The starting design is a nanobody modelled against a Holliday junction resolvase from Bacillales. It lies across the target's strands, with its CDR2 loop reaching a neighboring helix.

Target: MKTILFEIMGEPVAQGRPRAGKTFTGKTVLYDPLKSRDFKQYVKLVASQNAPKELIKGPIYLFIDVYRSTPKVLQTKPKQALIENGELRPTSKPDVDNYVKGVKDGLNKIIWQDDSQVVELTVRKFYSLSPRVVVCIKY

Starting nanobody: QWQLVESGGGLVQAGGSLRLSCTASGFTDENRQMGWYRQTAGNEREWVAFIYGKGGTNYADSVKGRFTISRDNAKNTVYLQMNSLKPEDTAVYYCAALRAEDRGRSWGQGTPVTVSS

In silico complex, binder last:
């Protein structure tokens, strides 16, 4: 079984609610994802840096770990220890499944041929002082 | 499990340069993302740079234009070229790699960098 594994830095954006606003930066999109581009567009740019030589044609086992920014009220030593252990996790909106479509849309036609190839999907939601999305594709 | 070994840290004057190396022992996937973090006393580790499997790179704003990440896949080694160093770059620098099994990070032991004014 082969693996593609990478991180998309920046605040994760859930489907159907606030997108990154339009911003002029003069920089490449990959370096300023939250300031200048739609989250889906940033996923596509990162995915293209990790794409296989040919699109994957078989079953896909997809894992998505979402790390939201840690709220200030949780940035204490005891709370940070629980966050690092994975024991203190987001229980507020957006719902964990709302992150999936933006990520899959960014991978479709870049990593695999069609979303229907995804036969297993695991999505998890966490806090971090370094907000990001971790994508793991096993095939 | 991967073991990651950093080297190349040291003392340098402001405006100087250092090159850090991180060698992974064991098998790595050709598409394994690797990167560098740094940490000052009493603070969380701060992301510095990533290099993706196909060679694309991403940098924290504080180091853009001064630091360059690169890799030599034949040696399973990732480099961080640090130019125009500032006292604010003083930290312990850690190499990191993502694990496929749990999507966590494996860390090296760290290599200290001190930038004097």
């Amino acid at each position: 079984m082969k693996t593609i594994l990478f991180e998309i830095m920046g605040e994760p954006v859930a489907q159907g609610r606030p997108r990154a606003g339009k911003t002029f930066t003069g920089k490449t999109v990959l370096y300023d994802p939250l300031k200048s581009r739609d989250f889906k567009q940033y996923v596509k740019l990162v995915a293209s840096q990790n794409a296989p030589k040919e699109l994957i044609k078989g079953p896909i086992y997809l894992f998505i770990d979402v790390y939201r920014s840690t709220p200030k009220v949780l940035q204490t030593k005891p709370k940070q220890a629980l966050i690092e252990n994975g024991e203190l996790r987001p229980t507020s909106k957006p719902d964990v499944d709302n992150y999936v479509k933006g990520v899959k849309d960014g991978l479709n036609k870049i990593i695999w041929q069609d979303d229907s190839q995804v036969v297993e999907l695991t999505v998890r939601k966490f806090y971090s002082l370094s907000p990001r999305v971790v994508v793991c594709i096993k095939y | 499990q991967w073991q990651l070994v950093e080297s190349g840290g040291g003392l340098v004057q402001a405006g100087g340069s250092l090159r850090l190396s991180c060698t992974a022992s064991g098998f790595t996937d050709e598409n394994r993302q690797m990167g560098w973090y740094r940490q000052t006393a009493g603070n969380e580790r701060e992301w510095v740079a990533f290099i993706y499997g196909k060679g694309g790179t991403n940098y924290a704003d504080s180091v853009k234009g001064r630091f360059t990440i690169s890799r030599d896949n034949a040696k399973n080694t990732v480099y961080l070229q640090m130019n125009s160093l500032k006292p604010e770059d003083t930290a312990v620098y850690y190499c990191a790699a993502l694990r496929a099994e749990d999507r966590g990070r494996s860390w090296g032991q760290g290599t200290p960098v001190t930038v004097s004014s």

Numbering runs sequentially along each chain, without an antibody scheme. At the center, binder Gln33 and Tyr52 hydrogen-bond to the backbone of target Glu7, while binder Arg105 pairs with its charge. Binder Leu98 and Arg103 cover a largely hydrophobic patch alongside. All structures and changes in binding described here are predictions, and none has been measured.

## Positions 33 and 54

Q: What happens on mutating Gln33 to Glu and Lys54 to Arg?

A: Predicted affinity decreases. Binder Glu33 keeps the backbone bond to target Glu7 but loses the side-chain bond and puts two negative charges together. That repulsion plausibly outweighs the new hydrogen bond from binder Arg54 to the backbone of target Ala51.

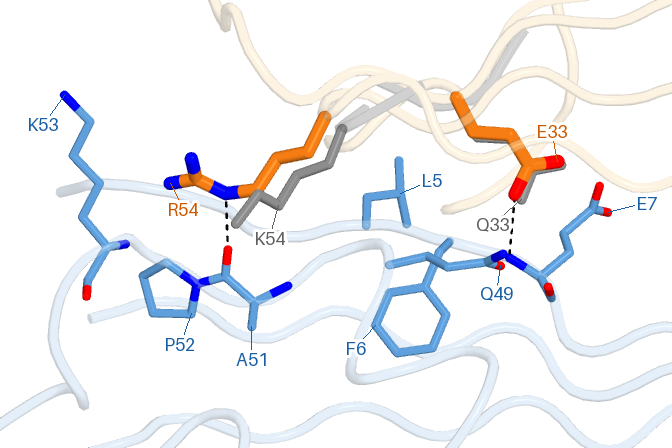
Gln33 to Glu and Lys54 to Arg near target Glu7 and Ala51, with old side chains gray, new ones orange and target residues blue. These views use one predicted model apiece and draw its polar contacts as dashes; some don't hold up in repeat predictions, and the text doesn't count them.

## Position 50

Q: How does Phe50 to Trp fare?

A: It is predicted to be tolerated, without a gain, so the parent sequence stays. Either ring rests against target Glu7 and Met9, and gains and losses elsewhere appear to cancel.

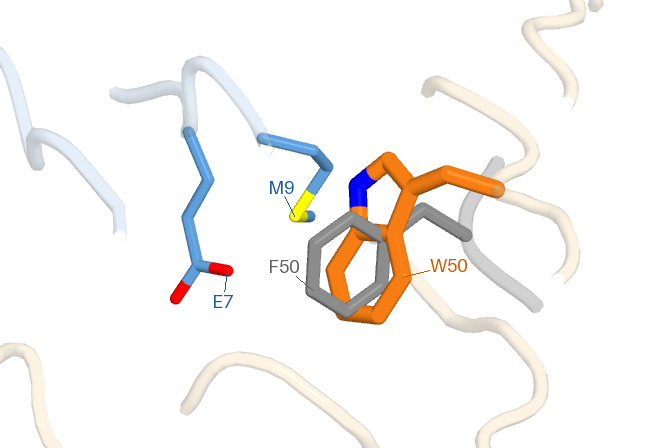
Phe50 to Trp beside target Glu7 and Met9.

## Position 58

Q: What does Asn58 to His do in CDR2?

A: The mutation is computed to be favorable and joins the parent sequence. Asparagine has no consistent partner, whereas histidine meets target Tyr42 on the helix. This ring contact seems worth more than the backbone hydrogen bond that binder Tyr52 gives up.

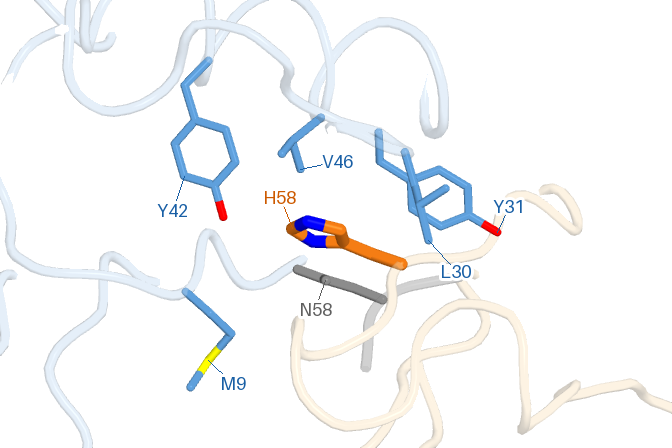
Asn58 to His with target Met9, Tyr42 and Val46.

## Positions 52 and 98

Q: What follows from Tyr52 to Ile with Leu98 to Val?

A: Predicted affinity decreases sharply. Both smaller side chains lose target Phe6; binder Ile52 also lets go of target Asn50, and binder Val98 of target Val134. The center is probably underfilled, though the two effects cannot be separated.

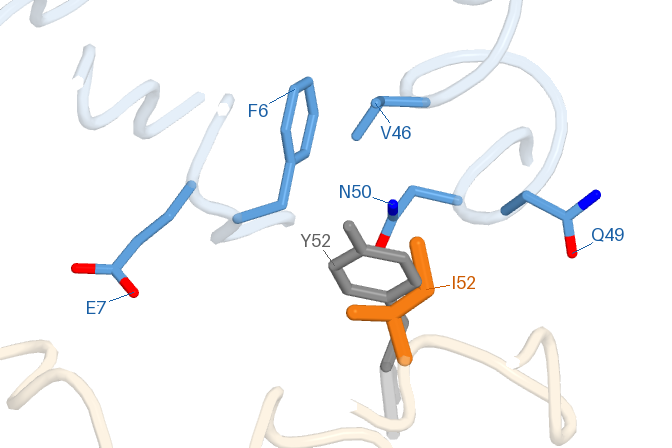
Tyr52 to Ile among target Phe6, Val46, Gln49 and Asn50.

## Positions 57 and 102

Q: What about Thr57 to Leu and Asp102 to Lys?

A: This variant is far inferior by the score. The old residues only graze the target, and the new ones make no lasting contact, so direct contacts explain little. Elsewhere, binder Gln33 and Phe50 slip off target Phe6 and Glu7 respectively, suggesting a shifted fit.

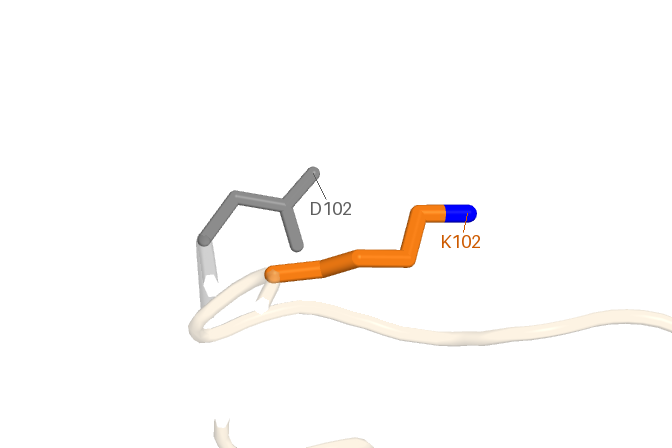
Asp102 to Lys, with no target residue near enough to draw.

## Positions 33 and 103

Q: How do Gln33 to Phe and Arg103 to Leu perform together?

A: They are predicted to be very damaging. Both new side chains still touch the target, but the hydrogen bonds from binder position 33 to target Glu7 vanish, as does the salt bridge to target Asp65. Nonpolar contact apparently cannot cover the combined loss.

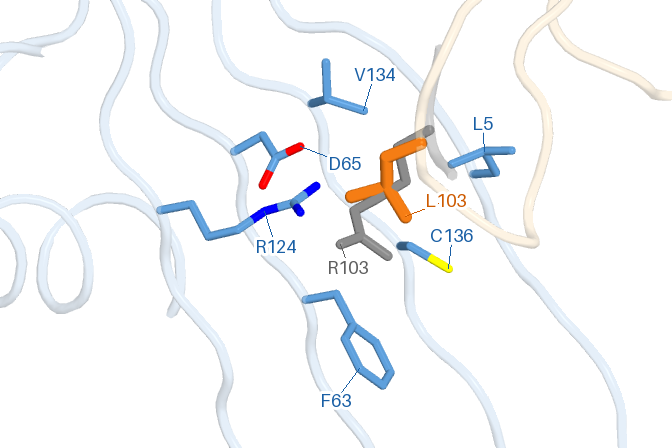
Arg103 to Leu near target Phe63, Asp65, Val134 and Cys136.

## Positions 56 and 103

Q: What comes of Gly56 to Asn plus Arg103 to Trp?

A: The pair is computed to be strongly unfavorable. Binder Trp103 keeps the hydrophobic contacts and adds target Leu5, but forfeits the salt bridge. Binder Asn56 presses against target Gln49, and replacing a flexible glycine may strain CDR2. This variant alone cannot assign the cost.

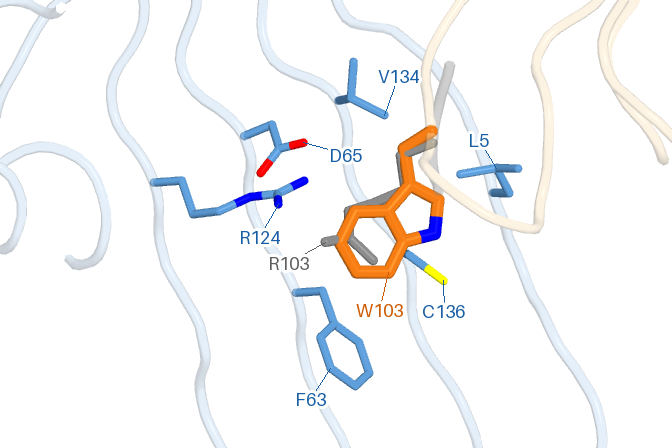
Arg103 to Trp with target Leu5, Phe63 and Asp65.

## Positions 33 and 98

Q: Where do Gln33 to Asp and Leu98 to Gly lead?

A: Predicted affinity falls steeply, and the nanobody cannot be placed reliably on the target. With no new contacts to read, we can only infer that an acid beside target Glu7 and a cavity in place of leucine undermine the center.

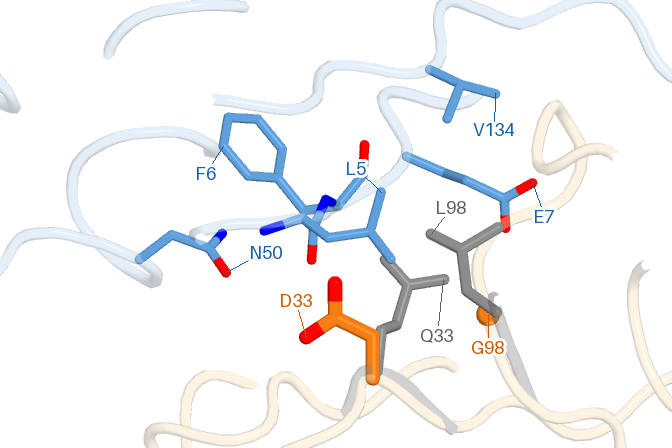
Gln33 to Asp and Leu98 to Gly, overlaid on the parent's pose near target Leu5, Phe6 and Glu7.

## Position 33

Q: What does Gln33 to Phe do alone?

A: It is predicted to be highly damaging. The ring still lies against target Phe6 and Glu7, but it cannot reproduce the amide's hydrogen bonds. As a single mutation, it is the clearest evidence that this site needs polar pairing as well as bulk.

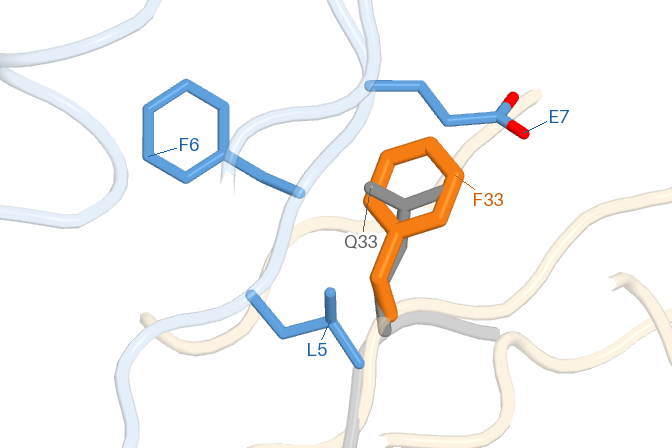
Gln33 to Phe beside target Leu5, Phe6 and Glu7.

## Positions 54 and 57

Q: How does the design respond to Lys54 to Gln and Thr57 to Tyr?

A: Predicted affinity increases, and both mutations enter the parent sequence. Binder Gln54 keeps target Asn50 while releasing target Ala51. The backbones of binder Tyr57 and Gly56 now hydrogen-bond to target Gln49, so the benefit may come from how the loop settles against the helix. Neither mutation can be credited alone.

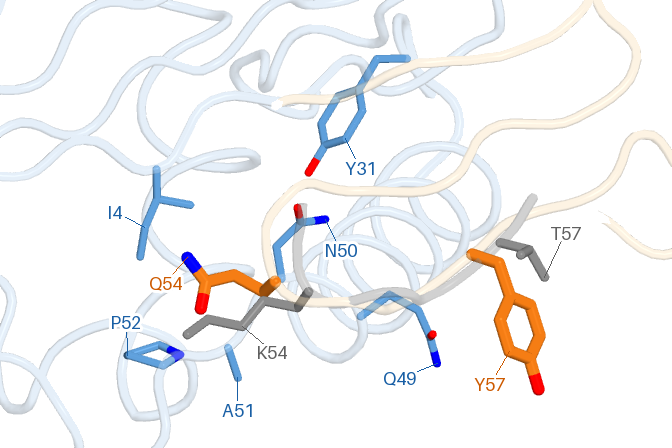
Lys54 to Gln and Thr57 to Tyr around target Gln49, Asn50 and Ala51.

## Positions 29 and 105

Q: What is the effect of Asp29 to Val with Arg105 to Lys?

A: The variant is superior by the score and becomes the parent sequence. Binder Lys105 retains the salt bridge to target Glu7 and no longer leans on target Arg132, perhaps easing repulsion, though the charges remain close. Binder Tyr52 also regains its hydrogen bond. Neither residue at binder position 29 engages the target steadily, so any contribution there is unexplained.

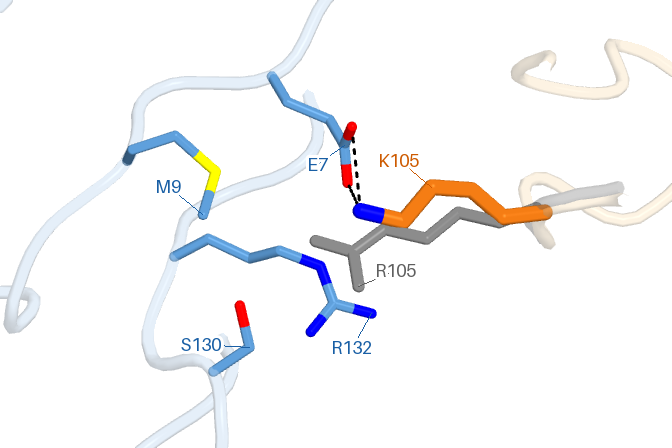
Arg105 to Lys near target Glu7 and Arg132.

## Positions 50 and 57

Q: And Phe50 to Trp combined with Tyr57 to Ile?

A: The combination is computed to be very unfavorable. Tryptophan keeps the same partners, but binder positions 56 and 57 both lose their bonds to target Gln49. Since tryptophan is tolerated in an earlier parent sequence, isoleucine is the likelier cause.

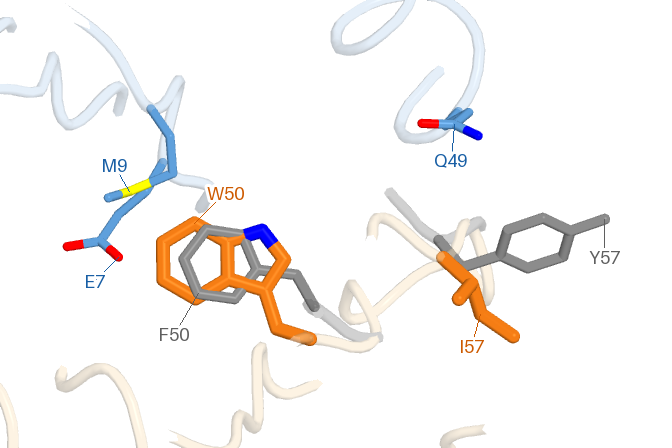
Phe50 to Trp and Tyr57 to Ile with target Glu7, Met9 and Gln49.

## Positions 54 and 58

Q: What results from Gln54 to Arg and His58 to Asn?

A: By the score, the result is much inferior. Binder Arg54 bonds to the backbone of target Ala51, but binder Asn58 only brushes target Tyr42, and binder Gly56 loses its bond to target Gln49. A poorer fit along the helix is the likely explanation.

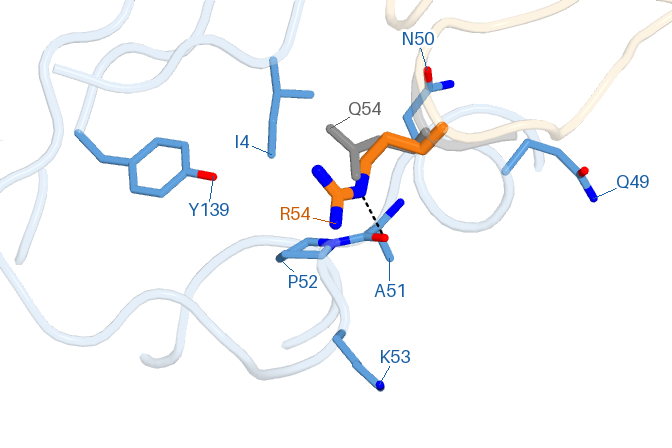
Gln54 to Arg beside target Asn50, Ala51 and Pro52.

## Positions 33 and 54 revisited

Q: How does the current parent sequence take Gln33 to Glu and Gln54 to Arg?

A: Predicted affinity decreases greatly, and no dependable binding arrangement emerges. Repulsion from target Glu7 would fit the other variants with an acid at binder position 33, though each also carries a second mutation.

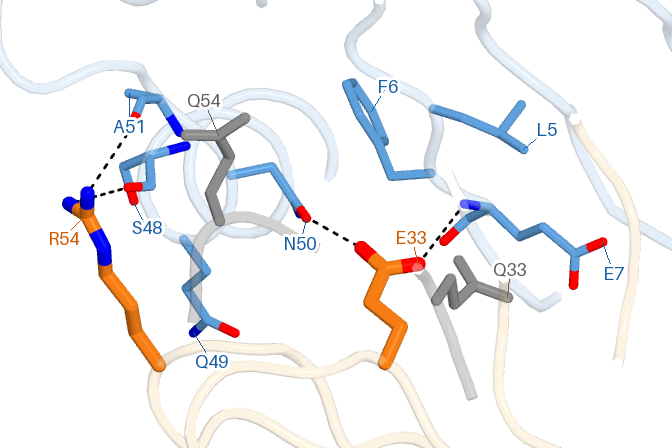
Gln33 to Glu and Gln54 to Arg with target Phe6, Glu7 and Asn50.

## Position 103

Q: What does Arg103 to Trp do by itself?

A: Predicted affinity is about unchanged, and the parent sequence keeps arginine. Tryptophan covers the same target residues, Leu5, Phe63, Val134 and Cys136, and touches target Asp65 without a salt bridge. Its broad surface may repay that loss. This points toward Gly56 to Asn as the problem in the earlier pair, although the backgrounds differ.

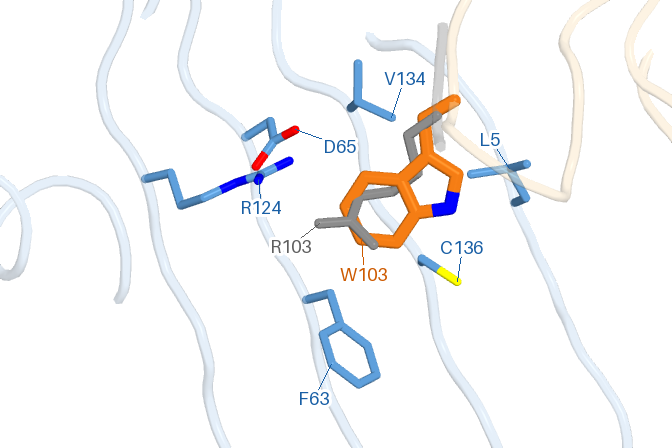
Arg103 to Trp among target Leu5, Phe63, Asp65, Val134 and Cys136.

## Positions 103 and 105

Q: What if Arg103 to Trp comes with Lys105 to Arg?

A: The pair is computed to be roughly neutral and is not carried forward. Tryptophan sits as before. Binder Arg105 gives up the salt bridge to target Glu7 but hydrogen-bonds to target Ser130 and touches target Arg132, apparently an even trade.

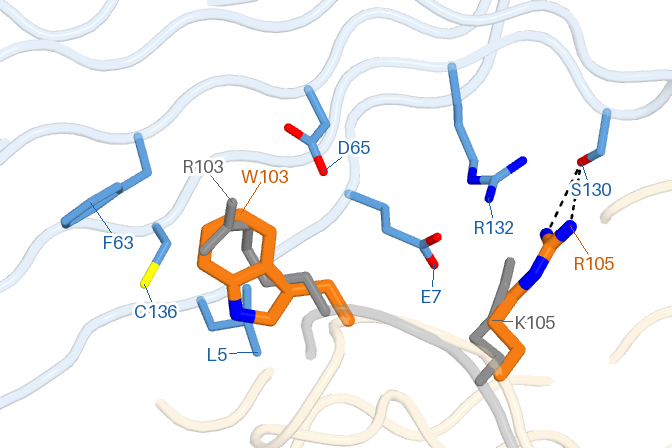
Arg103 to Trp and Lys105 to Arg near target Glu7, Phe63, Ser130 and Arg132.

## What the target wants

The best design carries Asp29 to Val, Lys54 to Gln, Thr57 to Tyr, Asn58 to His and Arg105 to Lys. It is far superior to the start by the score, and its interface is predicted with confidence.

Final nanobody: QWQLVESGGGLVQAGGSLRLSCTASGFTVENRQMGWYRQTAGNEREWVAFIYGQGGYHYADSVKGRFTISRDNAKNTVYLQMNSLKPEDTAVYYCAALRAEDRGKSWGQGTPVTVSS

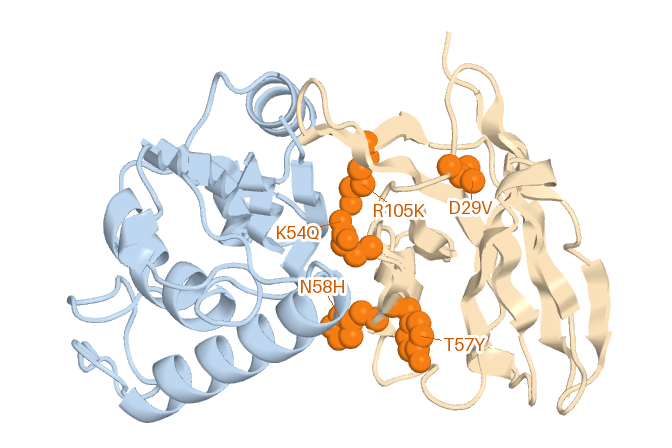
The final complex, with the target pale blue, the binder pale orange and side chains that differ from the start as orange spheres.

The predictions favor a binder built around target Glu7, with a neutral amide, binder Gln33, bonding to both its backbone and side chain. Around it they favor bulky binder residues, Tyr52 and Leu98, over target Phe6, and accept either Phe or Trp at binder position 50 against target Met9.

Along the helix, they favor binder His58 against target Tyr42, and a CDR2 with Gln54, Gly56 and Tyr57 whose backbone reaches target Gln49. CDR3 allows some choice: position 103 takes Arg or Trp across the hydrophobic patch, and position 105 suits Lys, with Arg tolerated alongside Trp103.

The clearest thing to avoid is losing the amide at binder position 33, whether to phenylalanine or an acid. On the evidence of paired mutations, the predictions also disfavor shrinking binder positions 52 and 98, replacing Gly56, and putting Leu or Ile at position 57.